Side-chain requirements of a nanobody against a bacterial DUF2750 protein

A surface that mixes charged and nonpolar groups poses an awkward chemical problem: a binder must cover the nonpolar patches while compensating any charge that it strips of water. The site considered here, on a bacterial DUF2750 domain-containing protein, is such a surface. It is mostly helical, with acidic, basic and aromatic side chains close together.

Target sequence: MINRSALLLKYKEPAIQWITETDPNNDDRGVTLEMANNDRTVFLISEVDAETDDALQAWVNRNYKELFEAELEEWYTDATLWPKPLTLKLFREWFDVECHSVLIDTVGGEIIDDGL

Starting nanobody sequence: QVQLVESGGGLVQAGGSLRLSCAASGFTDDPDAIAWFRRAPGKEREFVAAIKSLLGRTYYADSVKGRFTISRDHAKNTVSLQMNSLRPEDTAVYYCAAHTDADKEVRRASEYDYWGQGTRVTVSA

The two are predicted to dock like this:
């Protein structure tokens, strides 16, 4: 049993609107909610931080800005294109937080982090 | 209770290197950011470098970019500042600082709640 929980960000429409409207090349890539929510980043957090909804919300309140920046950079690495300021209110308008407590490793052995 | 303890300061000739360390303990929750500030004689504290705790993003003052590297060792709960190509103008007392509030700016000394005692770095010509 893994002593972690999985945190995922579910994109909401305002985030999709920003992705589309901010494209510096003015390309219509047709990004949809389905596309943005496919193959999402999984953030491993301690099981203690996800133990209750109150603990999870407190953890998100402390960490939302780094999570927000990670998602923005995935779309546009040029930070001058990012919304300013990055606030918790804006974060919650753009994302729902999903958290899953049961992680099963079917491989076993050492998990290697290449630091990238 | 929260403690930040710096080490690694000393005297070094220009062009040399030093590695500063900051040992952090006593935090109930991981800090949002840990940073290095410095104060040269007769000057105000200035931002040197910061690292965000969750995903490890780094920030540098323009004067140190390319010469200094901030890093975190999660196993040892330490933050290090590798200082290369040192110059006499890098002479200062270096302070480790931390805050726990994600809404705070990483570059602004007034936003930091916890401070170490400082470690002196002297760079001779």
């Amino acid at each position: 049993m893994i002593n972690r929980s999985a945190l995922l960000l579910k994109y909401k429409e305002p985030a999709i609107q920003w992705i589309t409207e901010t494209d510096p090349n003015n390309d219509d890539r047709g990004v949809t909610l389905e596309m943005a929510n496919n193959d999402r980043t999984v953030f491993l957090i301690s099981e203690v931080d996800a133990e209750t909804d109150d603990a999870l919300q407190a953890w998100v309140n402390r960490n939302y800005k780094e999570l927000f920046e990670a998602e923005l950079e995935e779309w546009y690495t040029d930070a001058t294109l990012w919304p300013k300021p990055l606030t918790l209110k804006l974060f919650r308008e753009w994302f729902d937080v999903e958290c899953h407590s049961v992680l099963i490793d079917t491989v076993g052995g050492e998990i290697i982090d290449d630091g990238l | 209770q929260v403690q930040l303890v710096e080490s690694g300061g000393g005297l070094v000739q220009a062009g040399g290197s030093l590695r500063l360390s900051c040992a952090a303990s006593g935090f109930t929750d991981d800090p949002d950011a840990i940073a290095w500030f410095r104060r040269a004689p007769g000057k105000e504290r200035e931002f040197v470098a910061a690292i965000k705790s969750l995903l490890g993003r780094t920030y540098y003052a323009d004067s140190v970019k390319g010469r200094f590297t901030i890093s975190r060792d999660h196993a040892k709960n330490t933050v290090s500042l590798q200082m290369n190509s040192l110059r006499p103008e890098d002479t200062a007392v270096y302070y480790c600082a931390a805050h726990t509030d994600a809404d705070k700016e990483v570059r602004r000394a007034s936003e930091y709640d916890y401070w170490g005692q400082g470690t002196r770095v002297t760079v001779s010509a």

All structures and binding effects described here are computed, and none comes from measurement. Residues are numbered sequentially along each chain, without an antibody numbering scheme. Each step makes one substitution in the binder and compares the variant with the baseline, the best design up to that point.

1. D103V, in CDR3, is set against the starting baseline, and the predicted advantage lies with the baseline. The aspartate rests against the target's Y64 and hydrogen-bonds to it, whereas the valine variant cannot be placed reliably. A valine side chain cannot form that bond, which may explain the loss.

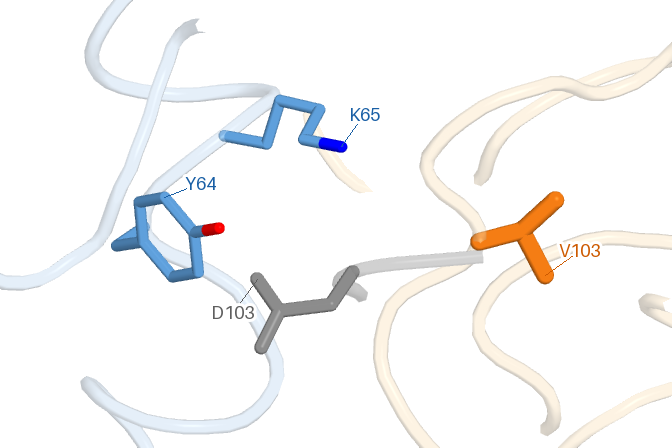
D103V laid onto the earlier design's pose near target Y64 and K65, with the old side chain gray, the new one orange and target residues blue. The close-ups each come from a single predicted structure, whose polar contacts are dashed; some don't hold up in repeat predictions, and the text doesn't count them.

2. L54Y, in CDR2, leaves the nanobody a weaker predicted binder. The leucine lies among target W59, N63, E66 and L67, and its backbone hydrogen-bonds to E66. No dependable binding geometry emerges with tyrosine, perhaps because the ring is too bulky for this space.

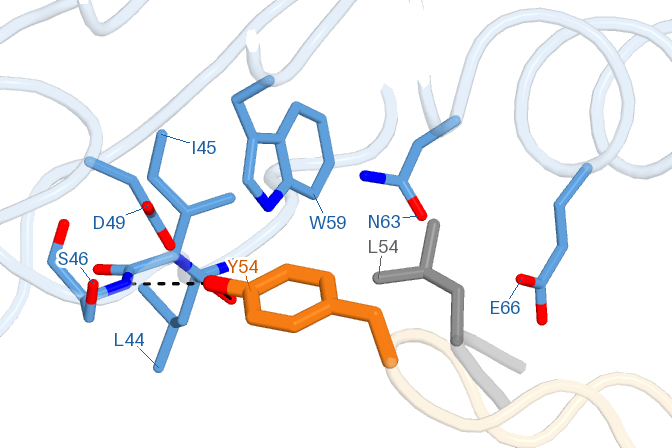
L54Y with target residues including W59, N63 and E66.

3. L54W is likely to be detrimental to binding relative to the baseline. The leucine's defined seat by target W59 and L67 again gives way to an uncertain pose. Both aromatic replacements lose, suggesting a preference for a smaller aliphatic side chain, and L54 stays.

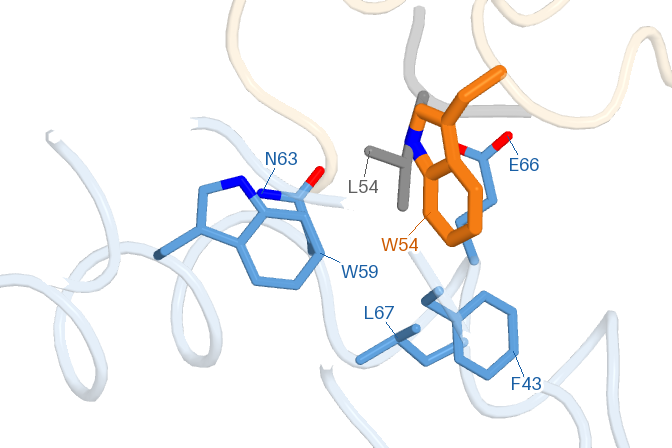
L54W among target F43, W59, N63, E66 and L67.

4. A102P, in CDR3, is compared with the baseline, and the modelled advantage goes to the variant. Proline keeps the alanine's contact with target R62 and its backbone hydrogen bond to K65, and also reaches Y64. The added packing, and possibly a stiffer loop, may account for the gain. P102 enters the baseline.

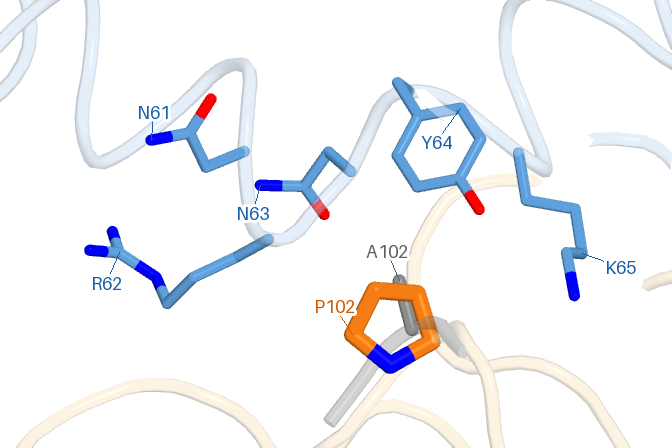
A102P beside the target segment from N61 to K65.

5. R57N, in CDR2, is expected to make the nanobody a weaker binder. The arginine forms salt bridges with target E69 and E73, while asparagine only grazes E66 and E69. A short, neutral amide presumably lacks the reach and charge to engage this acidic patch.

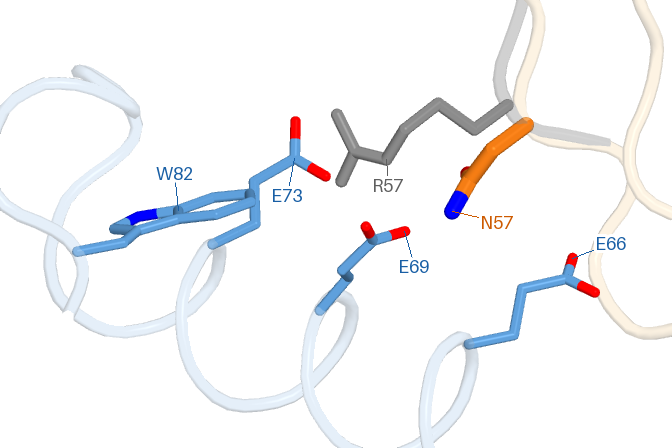
R57N with target E66, E69, E73 and W82.

6. P102D is predicted to be strongly detrimental to binding. The proline fits against target R62 and Y64, but the aspartate variant has no trustworthy pose. Despite the nearby positive charges of R62 and K65, the cost of dehydrating a carboxylate and giving up the ring may outweigh any attraction.

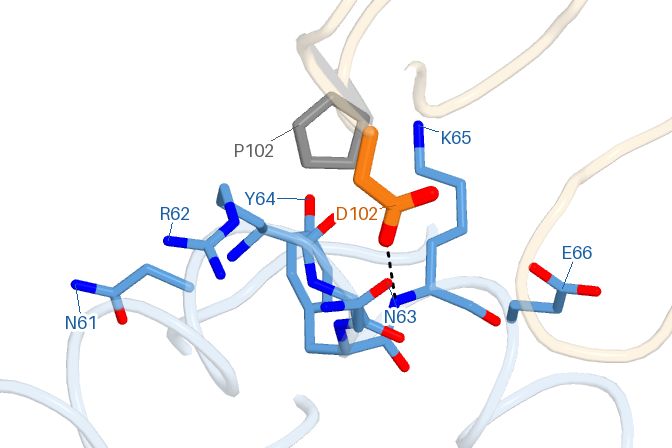
P102D beside the target segment from N61 to E66.

7. D29H, in CDR1, is weighed against the baseline, and the prediction favors the variant. Histidine gives up the aspartate's salt bridge to target R62 but still lies against that residue, so the immediate contacts do not explain the gain. H29 is carried forward, and later models show it also hydrogen-bonding to R62.

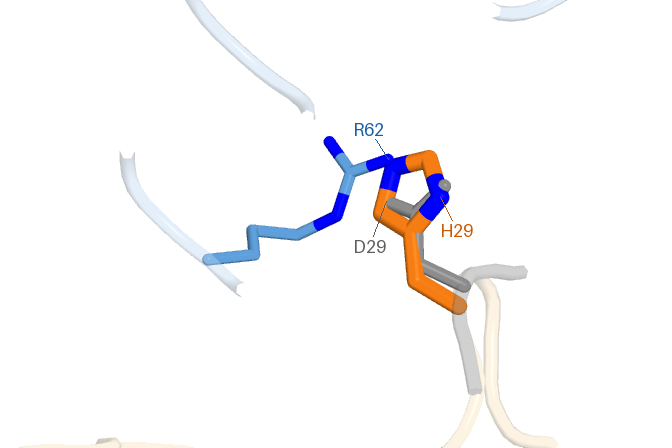
D29H next to target R62.

8. S53W, in CDR2, leaves the nanobody a stronger binder in the computation. Serine and tryptophan alike make only glancing contact with target E66, so the contacts offer no explanation. An effect on the loop that presents the binder's L54 and L55 is conceivable. W53 joins the baseline.

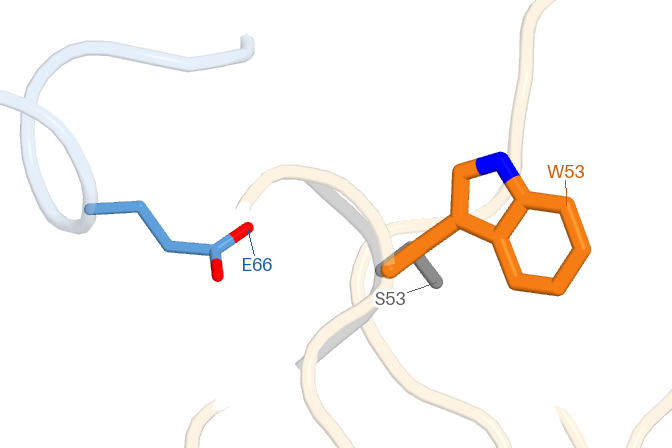
S53W near target E66.

9. P102N is likely to harm binding relative to the baseline. Asparagine keeps the backbone bond to target K65 and adds hydrogen bonds to the backbone of N61 and R62. However, the packing against R62 and Y64 disappears, as does the bond from binder D103 to Y64. The new polar contacts apparently fail to repay these losses.

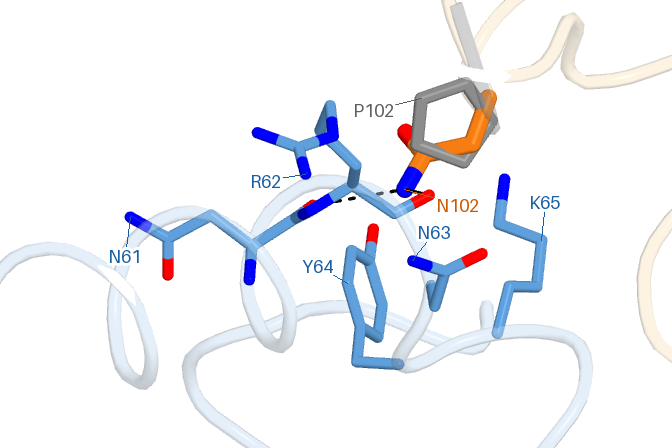
P102N alongside target N61 through K65.

10. L55H, in CDR2, is measured against the baseline in the model, and the baseline holds a large predicted advantage. The leucine leans on target F43 and E66 and bonds to E66 through its backbone, while the histidine variant finds no convincing placement. A polar ring is probably a poor replacement for hydrocarbon beside F43.

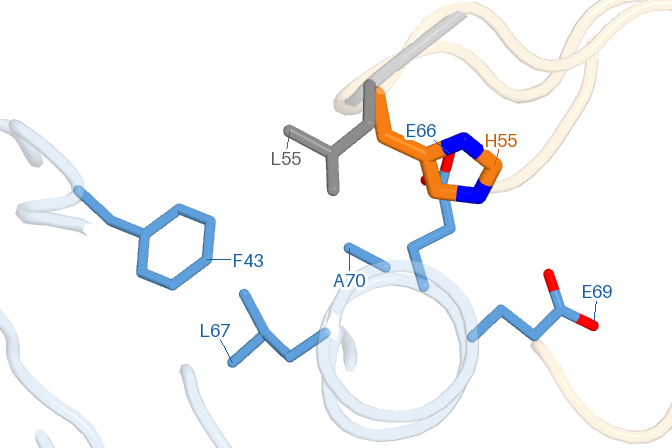
L55H laid onto the earlier design's pose, with target F43, E66, L67, E69 and A70.

11. D103W yields a much weaker predicted binder. In the current baseline, the aspartate makes a salt bridge to target K65 as well as its hydrogen bond to Y64. Tryptophan trades these for packing against K65, P85 and L86. Elsewhere, binder H29 loses its hydrogen bond to R62, and binder L54 loses its backbone bond to E66 and its contact with L67. Taken with the valine result, this suggests that nonpolar surface cannot replace the carboxylate.

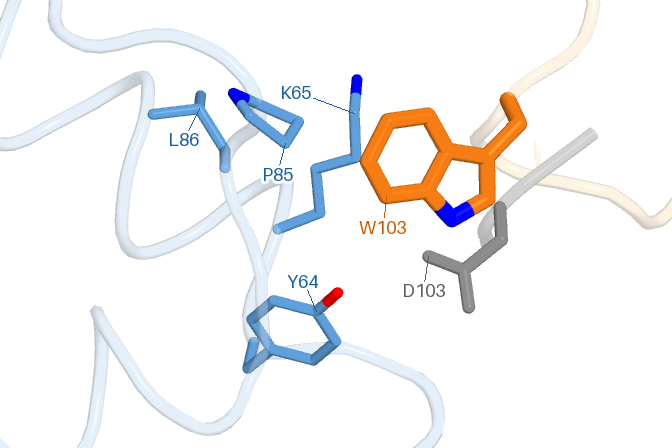
D103W with target Y64, K65, P85 and L86.

12. P102S is expected to be detrimental to binding. Serine retains the backbone bond to target K65 but not the packing against R62 and Y64, and the hydrogen bonds to those residues from binder H29 and D103 also lapse. Every alternative tried here trails proline, consistent with a ring that both packs and steadies the loop.

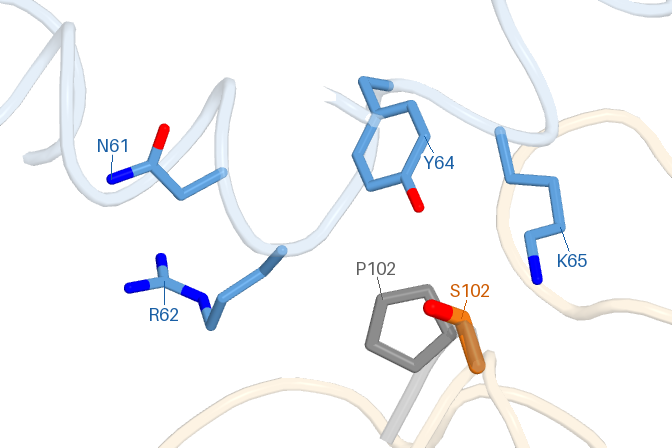
P102S near target N61, R62, Y64 and K65.

13. K52I, in CDR2, is set against the baseline, and the computed advantage lies heavily with the baseline. Either side chain contacts target E66, but the variant loses the backbone bond from binder L54 to E66, along with the links from binder P102 and D103 to target K65. The lysine's charge may be needed to offset the repulsion between E66 and the binder's nearby D32.

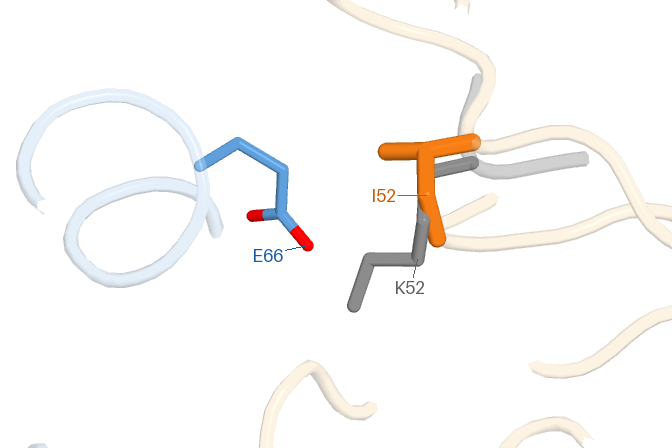
K52I beside target E66.

14. R57L leaves the nanobody a far weaker binder in the model. The salt bridges to target E69 and E73 give way to marginal contact with E66 and E69, and binder P102 and D103 lose their polar links to target K65. Both a polar and a nonpolar neutral replacement thus fall short, which points to arginine's charge and length.

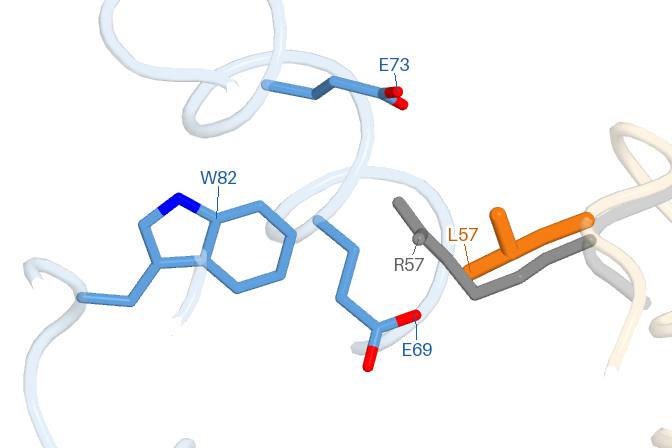
R57L with target E69, E73 and W82.

15. H99F, in CDR3, is likely to be about neutral for binding. Neither ring makes persistent contact with the target, which fits the lack of a clear effect. The baseline keeps H99.

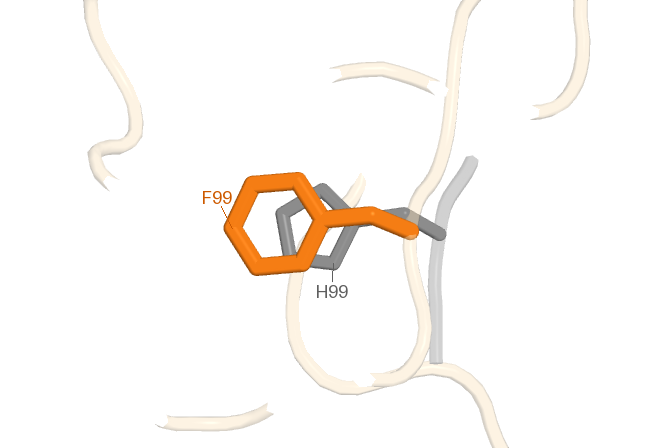
H99F, with no target residue close enough to be drawn.

The best design carries D29H+S53W+A102P. It is predicted to bind far better than the starting nanobody, although its interface is modelled with only moderate confidence.

Final nanobody sequence: QVQLVESGGGLVQAGGSLRLSCAASGFTHDPDAIAWFRRAPGKEREFVAAIKWLLGRTYYADSVKGRFTISRDHAKNTVSLQMNSLRPEDTAVYYCAAHTDPDKEVRRASEYDYWGQGTRVTVSA

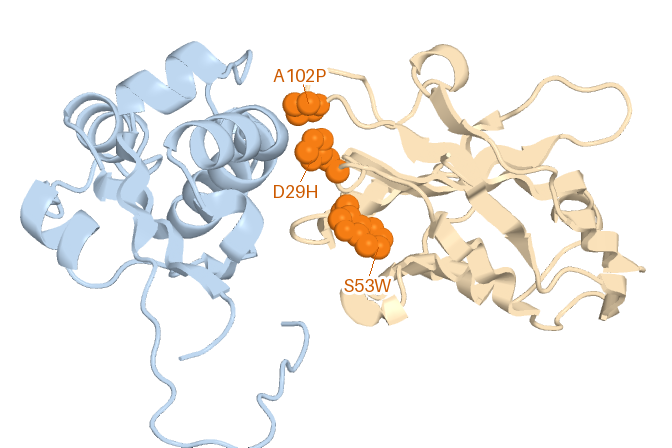
The whole final complex, with the target pale blue, the binder pale orange and the side chains changed by D29H+S53W+A102P as orange spheres.

For this target, the predictions favor an interface carried mainly by CDR2 and CDR3. In CDR2, leucines at 54 and 55 cover the target's nonpolar W59, L67 and F43, while long, positive side chains at 52 and 57 meet its E66, E69 and E73. In CDR3, proline at 102 packs against target R62 and Y64, and aspartate at 103 engages Y64 and K65. Histidine at binder position 29 and tryptophan at 53 are also favored, for less clear reasons, and 99 tolerates either ring tried. The changes predicted to weaken binding, and so to be avoided, are aromatic rings at 54 or 55, neutral residues at 52 or 57, polar or acidic residues in place of P102, and hydrophobic residues at 103.